The target is a Rec domain from Haloarculaceae.

Target sequence: MADTIAVLLVDEDTDVLELTQTFLELEDDTISVTTETSARDALDRLESESFDCVVSDYSMPSMSGIEFLQEVRDRVPGLPFFFFTGKDREEVETEAGDIEITGHVRKGTGTERYGELADEIRSAVERS

Starting nanobody (VHH), numbered sequentially along the chain: QWQLVESGGGLVQAGGSLRLSCTASGFLSEDDVPAWYRQTAGNEREWVAFILPSGETVYAKSVKGRFTISRDNAKNTVYLQMNSLKPEDTAVYYCATWFEDLAVQKLKVYWGQGTPVTVSS

Here is the predicted structure of the unmutated complex.
């Protein structure tokens, strides 16, 4: 039996989605990524499919990352949720207040970030 | 205004070689990620190769061992050396450069216009 980690990846930029999916799946071949360009479509998918983790951009046009996180928590409590964003962890945590975020990895061009993200996803899924 | 201009595409017989060039109008930072993508007729664009900030190169499975991506910083140019070409390599090849836009804290990409490559059997 293959132990696939199903990741829902959300970012409004389709090019960023392709890059991120490519490097995540290269870093860990047990990770299988499904992409969405909007928080609304991602929420619809969460209601019809099962995922082990959500990875989301923070700055999205129709629904902020914090609003999206809250909507995910309302639908699937305890689902691992990561921000993968250009914002620093301190900025995101300040805006989130008391809302629990599973993890935060800063976007960049270095492959260490995708390896870090893959490792944190695996660790969070193993703890759930 | 930044632009990427590809050249070197054309018609080549299977088994042959072709070298694509991509010249940037602005300075390519070592922190940027130059890349090549390709798009076959009727399909989505797919990645081919990247040069990472570490200098490490990464290749798609279908081209590994046959294609080599490189850069010449003095010329602001990125190359794709394509050897042992197959008809399946027929595509429009796009140069791209990924960069971090710190002003808006987002990862962004510049695209070239594409250069067609046809590999005849």
């Amino acid at each position: 039996m293959a132990d696939t980690i199903a990741v829902l990846l959300v970012d409004e930029d389709t090019d960023v989605l392709e890059l991120t999916q490519t490097f995540l799946e290269l870093e860990d071949d047990t990770i299988s990524v499904t992409t969405e360009t909007s928080a609304r479509d991602a929420l619809d998918r969460l209601e019809s499919e099962s995922f082990d983790c959500v990875v989301s951009d923070y700055s999205m046009p129709s629904m902020s990352g914090i609003e999206f996180l809250q909507e995910v928590r309302d639908r699937v409590p305890g689902l691992p949720f990561f921000f993968f964003t250009g914002k620093d962890r301190e900025e995101v945590e300040t805006e989130a207040g008391d809302i629990e975020i599973t993890g935060h990895v800063r976007k960049g061009t270095g492959t260490e970030r995708y390896g870090e993200l893959a490792d944190e996803i695996r660790s969070a899924v193993e703890r759930s | 205004q930044w632009q990427l201009v590809e050249s070197g595409g054309g018609l080549v017989q299977a088994g042959g070689s072709l070298r694509l060039s991509c010249t940037a109008s602005g300075f390519l930072s070592e922190d940027d990620v130059p890349a090549w993508y390709r798009q076959t007729a009727g399909n989505e664009r797919e990645w081919v190769a990247f040069i990472l900030p570490s200098g490490e190169t990464v290749y798609a499975k279908s081209v590994k061992g046959r294609f080599t991506i490189s850069r010449d910083n003095a010329k602001n140019t990125v190359y794709l050396q394509m050897n042992s070409l197959k008809p399946e390599d027929t595509a429009v090849y796009y140069c791209a450069t990924w960069f971090e836009d710190l002003a808006v804290q987002k990862l962004k990409v510049y695209w070239g216009q594409g250069t067609p490559v046809t590999v005849s059997s």

All structures and outcomes here come from computational prediction, and none has been measured.

## Step 1: L52E, L102H and Q105I

The starting design is the first parent, and it receives L52E, L102H and Q105I. Its L52, in CDR2, rests against target F23 and T111, while in CDR3 its L102 grazes target R106 and its Q105 lies on target G86. All told, the variant is predicted to bind more weakly. It cannot be placed reliably on the target. A charge beside target F23 may be costly, but the three effects cannot be separated.

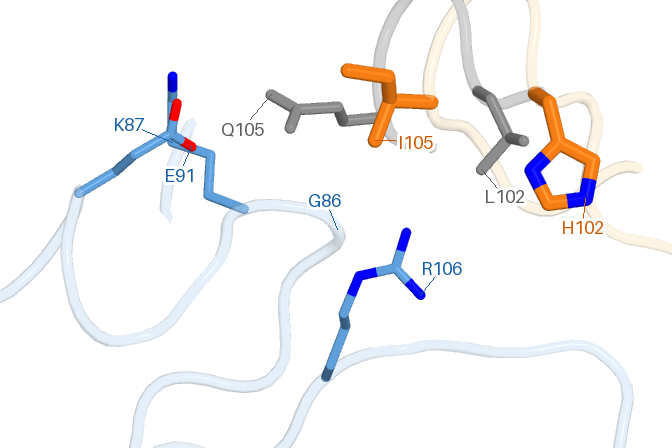
Binder Q105I and L102H near target G86, K87, E91 and R106, with old side chains gray, new ones orange and target residues blue. Dashes in these pictures mark polar contacts in a single prediction; the text follows the consensus of the predictions, so the two can differ.

## Step 2: W98Q

A single substitution, W98Q, is made in CDR3, where the tryptophan covers D15, V16 and L19 on a target helix. The predicted outcome for binding is a decline. No dependable pose emerges, though a flexible amide is presumably a poor replacement for a broad ring over nonpolar side chains.

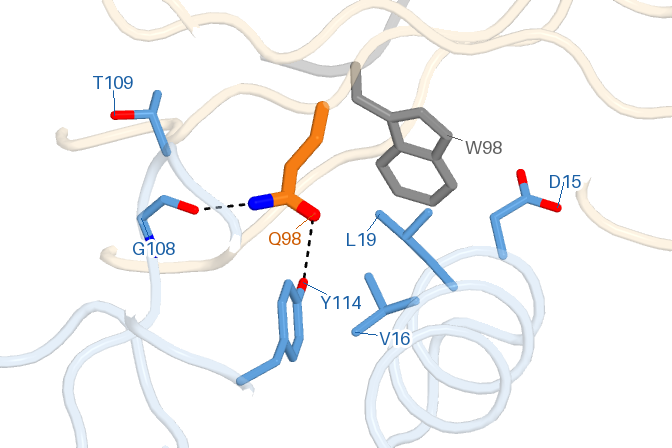
Binder W98Q with target D15, V16 and L19.

## Step 3: L52F

Binder L52 touches target F23 and T111. If we introduce L52F, we see much tighter predicted binding, and this variant becomes the parent.

The phenylalanine keeps both partners. Nearby, binder E56 gains a hydrogen bond to target T111 and binder V58 meets target F23, although the salt bridge from binder R45 to target D15 is lost. The larger, flat ring probably fits better against target F23 and settles the rest of CDR2 around it.

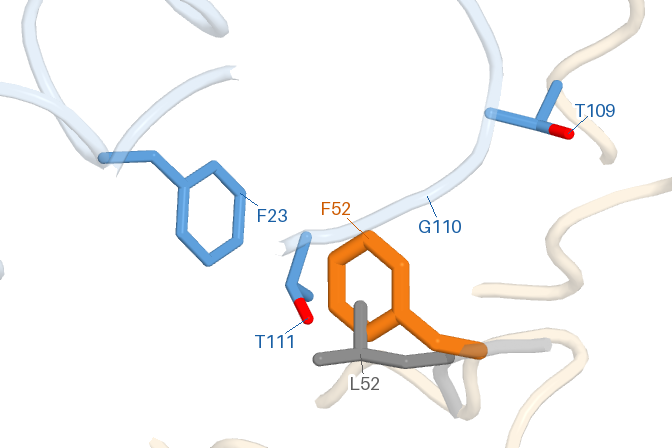
Binder L52F with target F23, T109, G110 and T111.

## Step 4: F50W, E100D and Q105N

Binder F50, in CDR2, sits on target L19 and F23. In CDR3, E100 forms a salt bridge with target R106, and Q105 lies against target G86 and K87. Once F50W, E100D and Q105N are made, the modelled interaction is severely undermined.

The tryptophan extends to target T22, but the aspartate loses the salt bridge and the asparagine loses target K87. Binder K106 also approaches the like charge of target K107. Shortened reach in CDR3 is a plausible cause, though the bulkier ring may contribute.

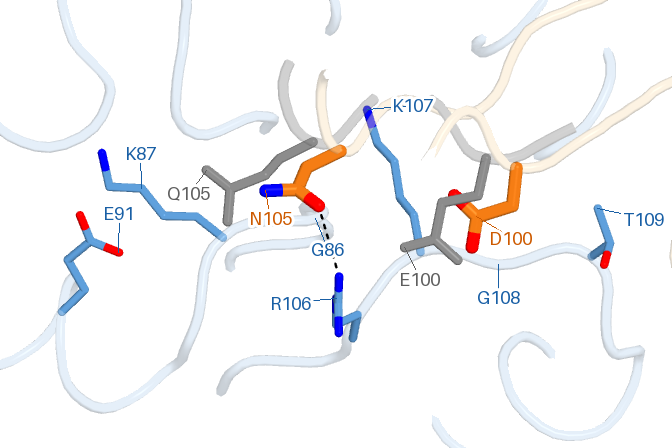
Binder Q105N and E100D with target G86, K87, R106 and K107.

## Step 5: F50L

F50L puts an aliphatic side chain where the binder's ring spans target L19 and F23. The variant shows a loss of predicted affinity. Leucine holds target F23 but gives up L19. Gains elsewhere, including a restored salt bridge from binder R45 to target D15, apparently cannot make up for the poorer coverage of this hydrophobic patch.

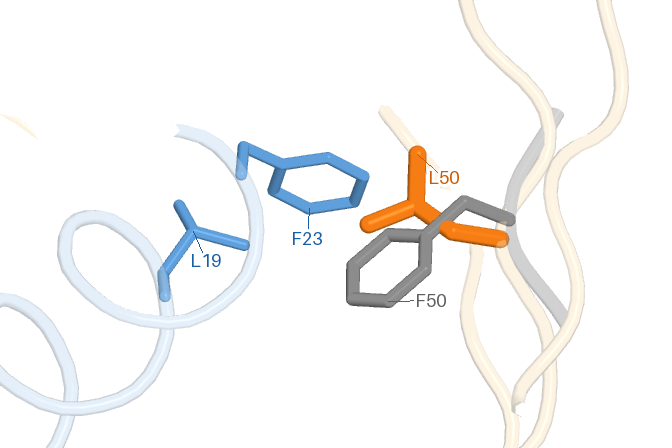
Binder F50L with target L19 and F23.

## Step 6: F50Y, E56N and Q105Y

This step combines F50Y, E56N and Q105Y. Binder F50 contacts target L19 and F23, binder E56 hydrogen-bonds to target T111, and binder Q105 meets target G86 and K87. Relative to the parent, the variant is expected to bind worse.

Both tyrosines keep the old partners, and binder Y105 adds a backbone-to-backbone hydrogen bond with target G86, but the asparagine loses the bond to target T111. That loss, or a hydroxyl brought to the nonpolar patch, could be responsible.

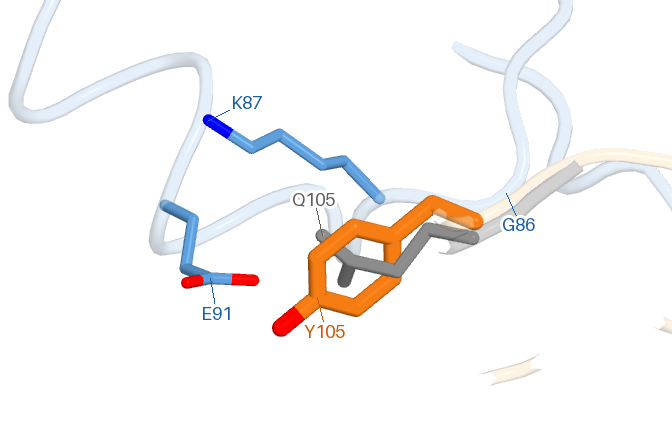
Binder Q105Y with target G86, K87 and E91.

## Step 7: F50I

F50I replaces the binder's ring on target L19 and F23 with a β-branched side chain. All told, the variant is computed to bind far more weakly. There is no trustworthy pose to inspect, but isoleucine carries its bulk near the backbone and may fill the ring's place even less well than leucine.

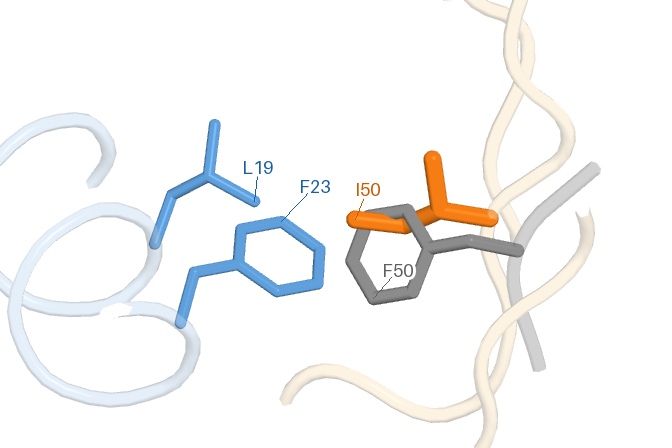
Binder F50I with target L19 and F23.

## Step 8: D31N, W98F and F99Y

Three substitutions are made to the binder: D31N, W98F and F99Y. Its D31, in CDR1, has a backbone hydrogen bond to target T109, which its F99 only brushes, and its W98 covers target D15, V16 and L19. The result is a decline in predicted binding.

The contacts with target T109 persist. Binder F98 keeps target D15 and L19 but leaves V16, which binder L107 takes up, and target L26 passes from binder W47 to binder V58. These exchanges do not clearly explain the decline.

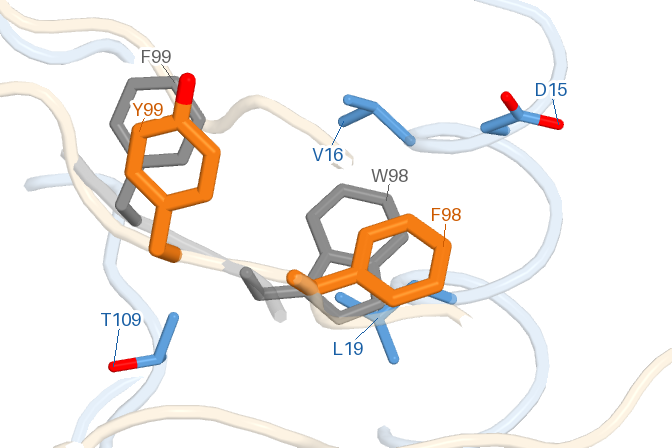
Binder W98F and F99Y with target D15, V16, L19 and T109.

## Step 9: D31Q, V58M and W98Y

Binder D31 bonds to target T109, binder V58 touches target F23, and binder W98 lies over target D15, V16 and L19. If we introduce D31Q, V58M and W98Y, predicted binding becomes much looser.

The glutamine keeps the backbone bond, and the methionine adds target L26. The tyrosine hydrogen-bonds to the backbone of target D15 but loses V16, while binder F50 trades target F23 for T22. The added contacts may come at the price of displacing the central aromatic packing.

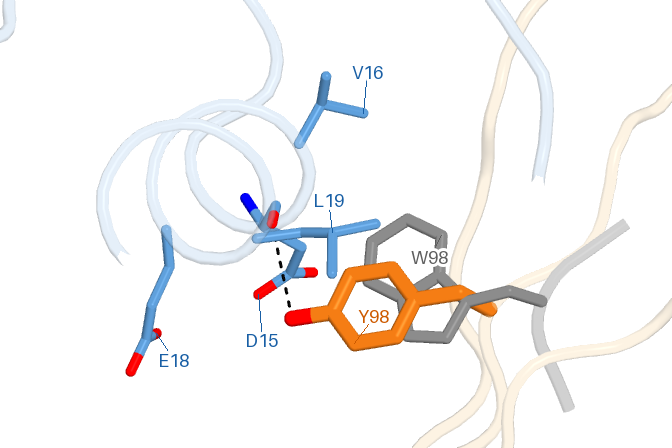
Binder W98Y with target D15, V16, E18 and L19.

## Step 10: W98I

The parent's W98 stretches across target D15, V16 and L19. Once W98I is made, the computed interaction is greatly weakened. Isoleucine retains only target L19, and the disturbance spreads to CDR2, where E56 and V58 let go of target T111 and F23. A broad side chain here seems to help seat the whole binder.

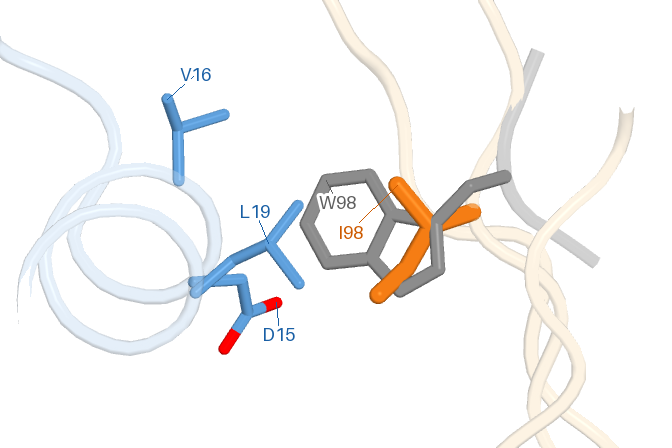
Binder W98I with target D15, V16 and L19.

## Step 11: V58I

V58I slightly enlarges a CDR2 side chain that leans on target F23. The variant is at parity with the parent in predicted affinity and is not carried forward. Isoleucine makes the same contact, which suggests room for an extra carbon but no reward for it.

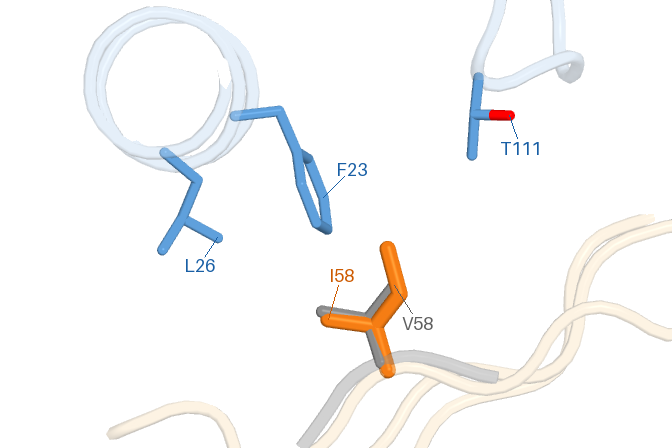
Binder V58I with target F23, L26 and T111.

## Step 12: L102I, Q105L and L107H

L102I, Q105L and L107H all fall in CDR3. Binder L102 grazes target R106, binder Q105 rests on target G86 and K87, and binder L107 lightly touches a surface that includes target V16, L19, G108 and Y114. Relative to the parent, the variant is expected to bind far worse.

The isoleucine has no lasting contact, the new leucine keeps only target K87, and the histidine meets target K107. CDR1 loses its hold on target T109, and binder E100 its salt bridge to target R106. These losses probably outweigh a new salt bridge from binder K106 to target D11.

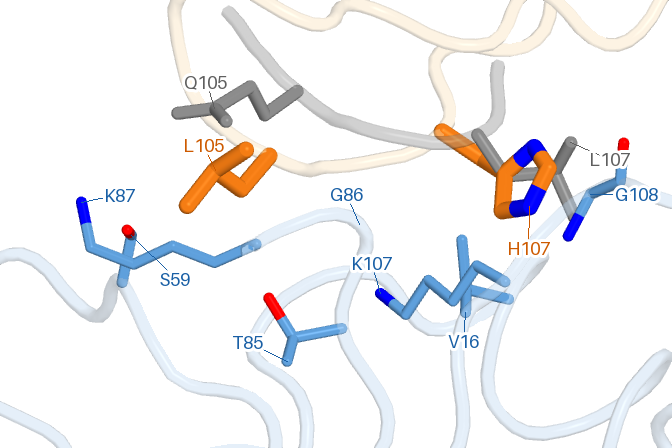
Binder Q105L and L107H with target V16, G86, K87, K107 and G108.

## Step 13: V33L, W98F and K106E

This step makes V33L, W98F and K106E. Binder V33, in CDR1, touches target T109, and binder W98 covers target D15, V16 and L19. Binder K106 forms salt bridges with target E12 and D57 and a hydrogen bond to the backbone of target S59. All told, the variant is predicted to bind more strongly, and it becomes the parent.

Binder L33 now spans target L19 and T109, and binder L107 again covers target V16 as the smaller ring withdraws. The glutamate merely brushes target S59, and binder E56 loses its bond to target T111. Since W98F also appears in the losing variant of step 8, its effect may depend on context. Added packing on target L19 could explain the gain, but no substitution is tested alone.

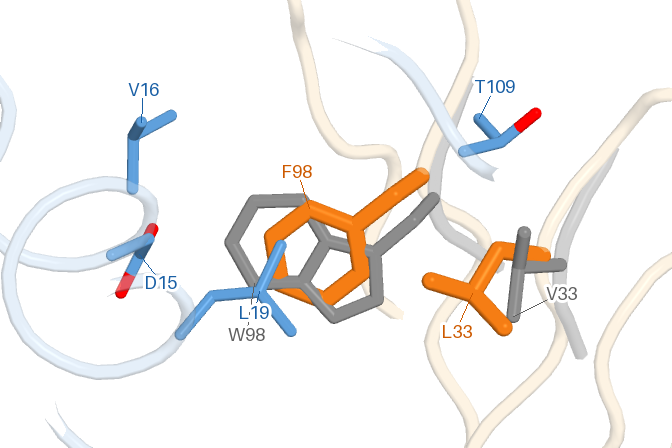
Binder W98F and V33L with target D15, V16, L19 and T109.

## Step 14: F52H

One substitution, F52H, is made to the new parent, whose F52 nestles against target F23, T109, G110 and T111. The predicted outcome is a steep decline in binding. Histidine keeps only target F23 and T111, and binder V58 comes away from target F23. An aromatic ring alone seems insufficient, as the site appears to favor phenylalanine's size and nonpolar character.

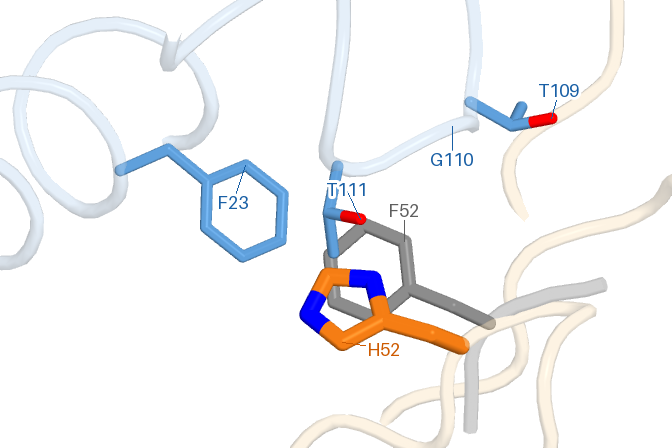
Binder F52H with target F23, T109, G110 and T111.

## Step 15: D31N

Binder D31 has a backbone hydrogen bond to target T109. If we introduce D31N, modelled binding holds steady, and the parent is retained. Asparagine makes the same bond, so the charge on this side chain probably matters little.

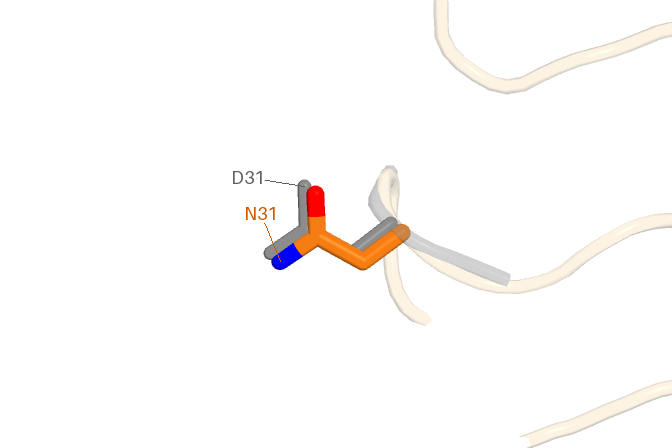
Binder D31N, with no target residue near enough to be drawn.

## Step 16: L33T, F52H and E56L

Binder L33 contacts target L19 and T109, binder F52 lies against target F23 and T109 through T111, and binder E56 just reaches target T111. Once L33T, F52H and E56L are made, the predicted interaction is badly undermined.

The threonine exchanges its position's former partners for target F23, the histidine again misses target T109 and G110, and the leucine meets target L26. Binder P53 and L107 also leave target T109 and G108. Step 14 suggests that F52H could account for much of the loss.

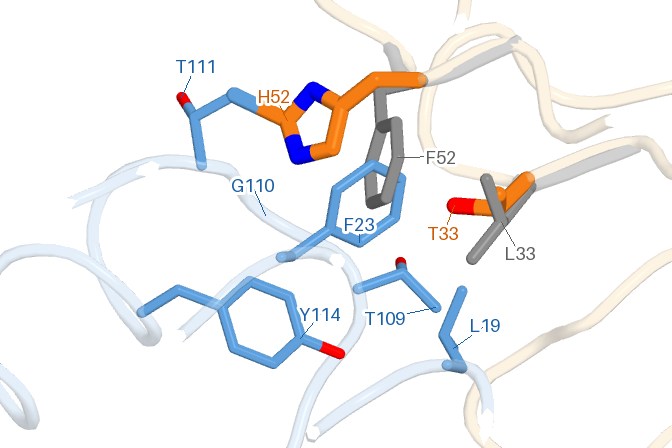
Binder F52H and L33T with target L19, F23, T109, G110 and T111, the parent being laid onto the new pose.

## Step 17: E100T

E100T removes the CDR3 glutamate that pairs with target R106 and lies against target G108. The variant registers a loss of predicted affinity. Threonine only skims target G108 and T109. Together with the aspartate of step 4, it suggests that the salt bridge needs both charge and length.

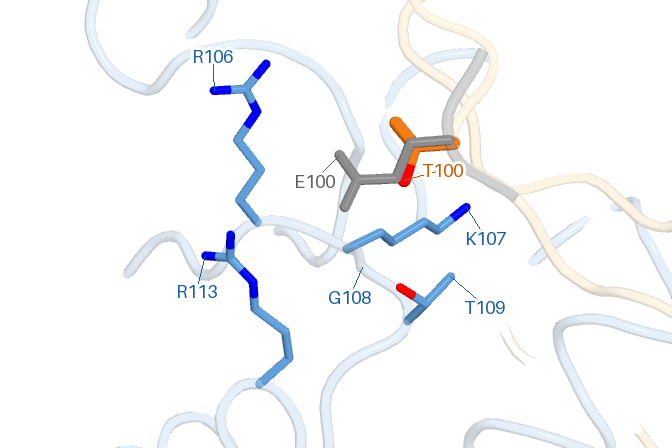
Binder E100T with target R106, G108 and T109.

## The resulting design

The best design of the series is the variant of step 13, carrying V33L, L52F, W98F and K106E. It is predicted to bind far better than the start, with moderate confidence in the modelled interface.

Final sequence: QWQLVESGGGLVQAGGSLRLSCTASGFLSEDDLPAWYRQTAGNEREWVAFIFPSGETVYAKSVKGRFTISRDNAKNTVYLQMNSLKPEDTAVYYCATFFEDLAVQELKVYWGQGTPVTVSS

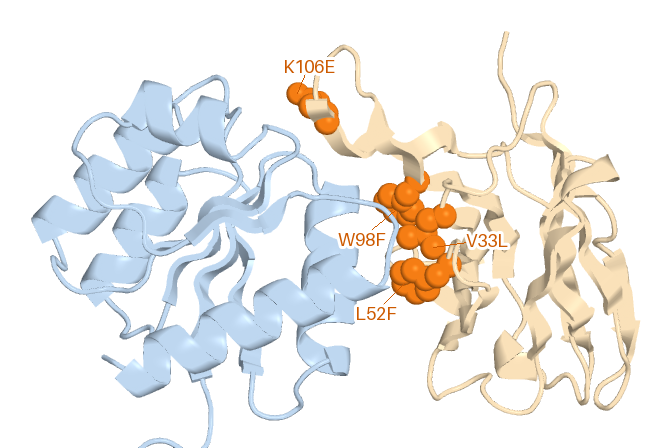
The whole final complex, with the target pale blue, the binder pale orange and side chains that differ from the start as orange spheres.

The predictions favor a binder that covers the hydrophobic helix face around target L19 and F23 while holding the neighboring target stretch from R106 to T111. Phenylalanine is the preferred residue at binder positions 50 and 52. Position 98 suits tryptophan or, alongside binder L33 and E106, phenylalanine. Framework residues complete the cover, with binder W47 on target T22 and L26 and binder W111 on target D15.

Among polar contacts, the predictions favor glutamate at binder position 100, within reach of target R106. Binder Q105 ends up against target K87 and hydrogen-bonded to target E91, though its replacements are tested only in combination. The salt bridges of binder K106 can be given up in the right setting, and binder positions 31 and 58 tolerate conservative substitutions.

They disfavor an aliphatic side chain at binder position 50, a smaller or more polar one at 52, a nonaromatic one at 98 and a short one at 100. New contacts at the rim are not expected to repay a loss of packing at the center.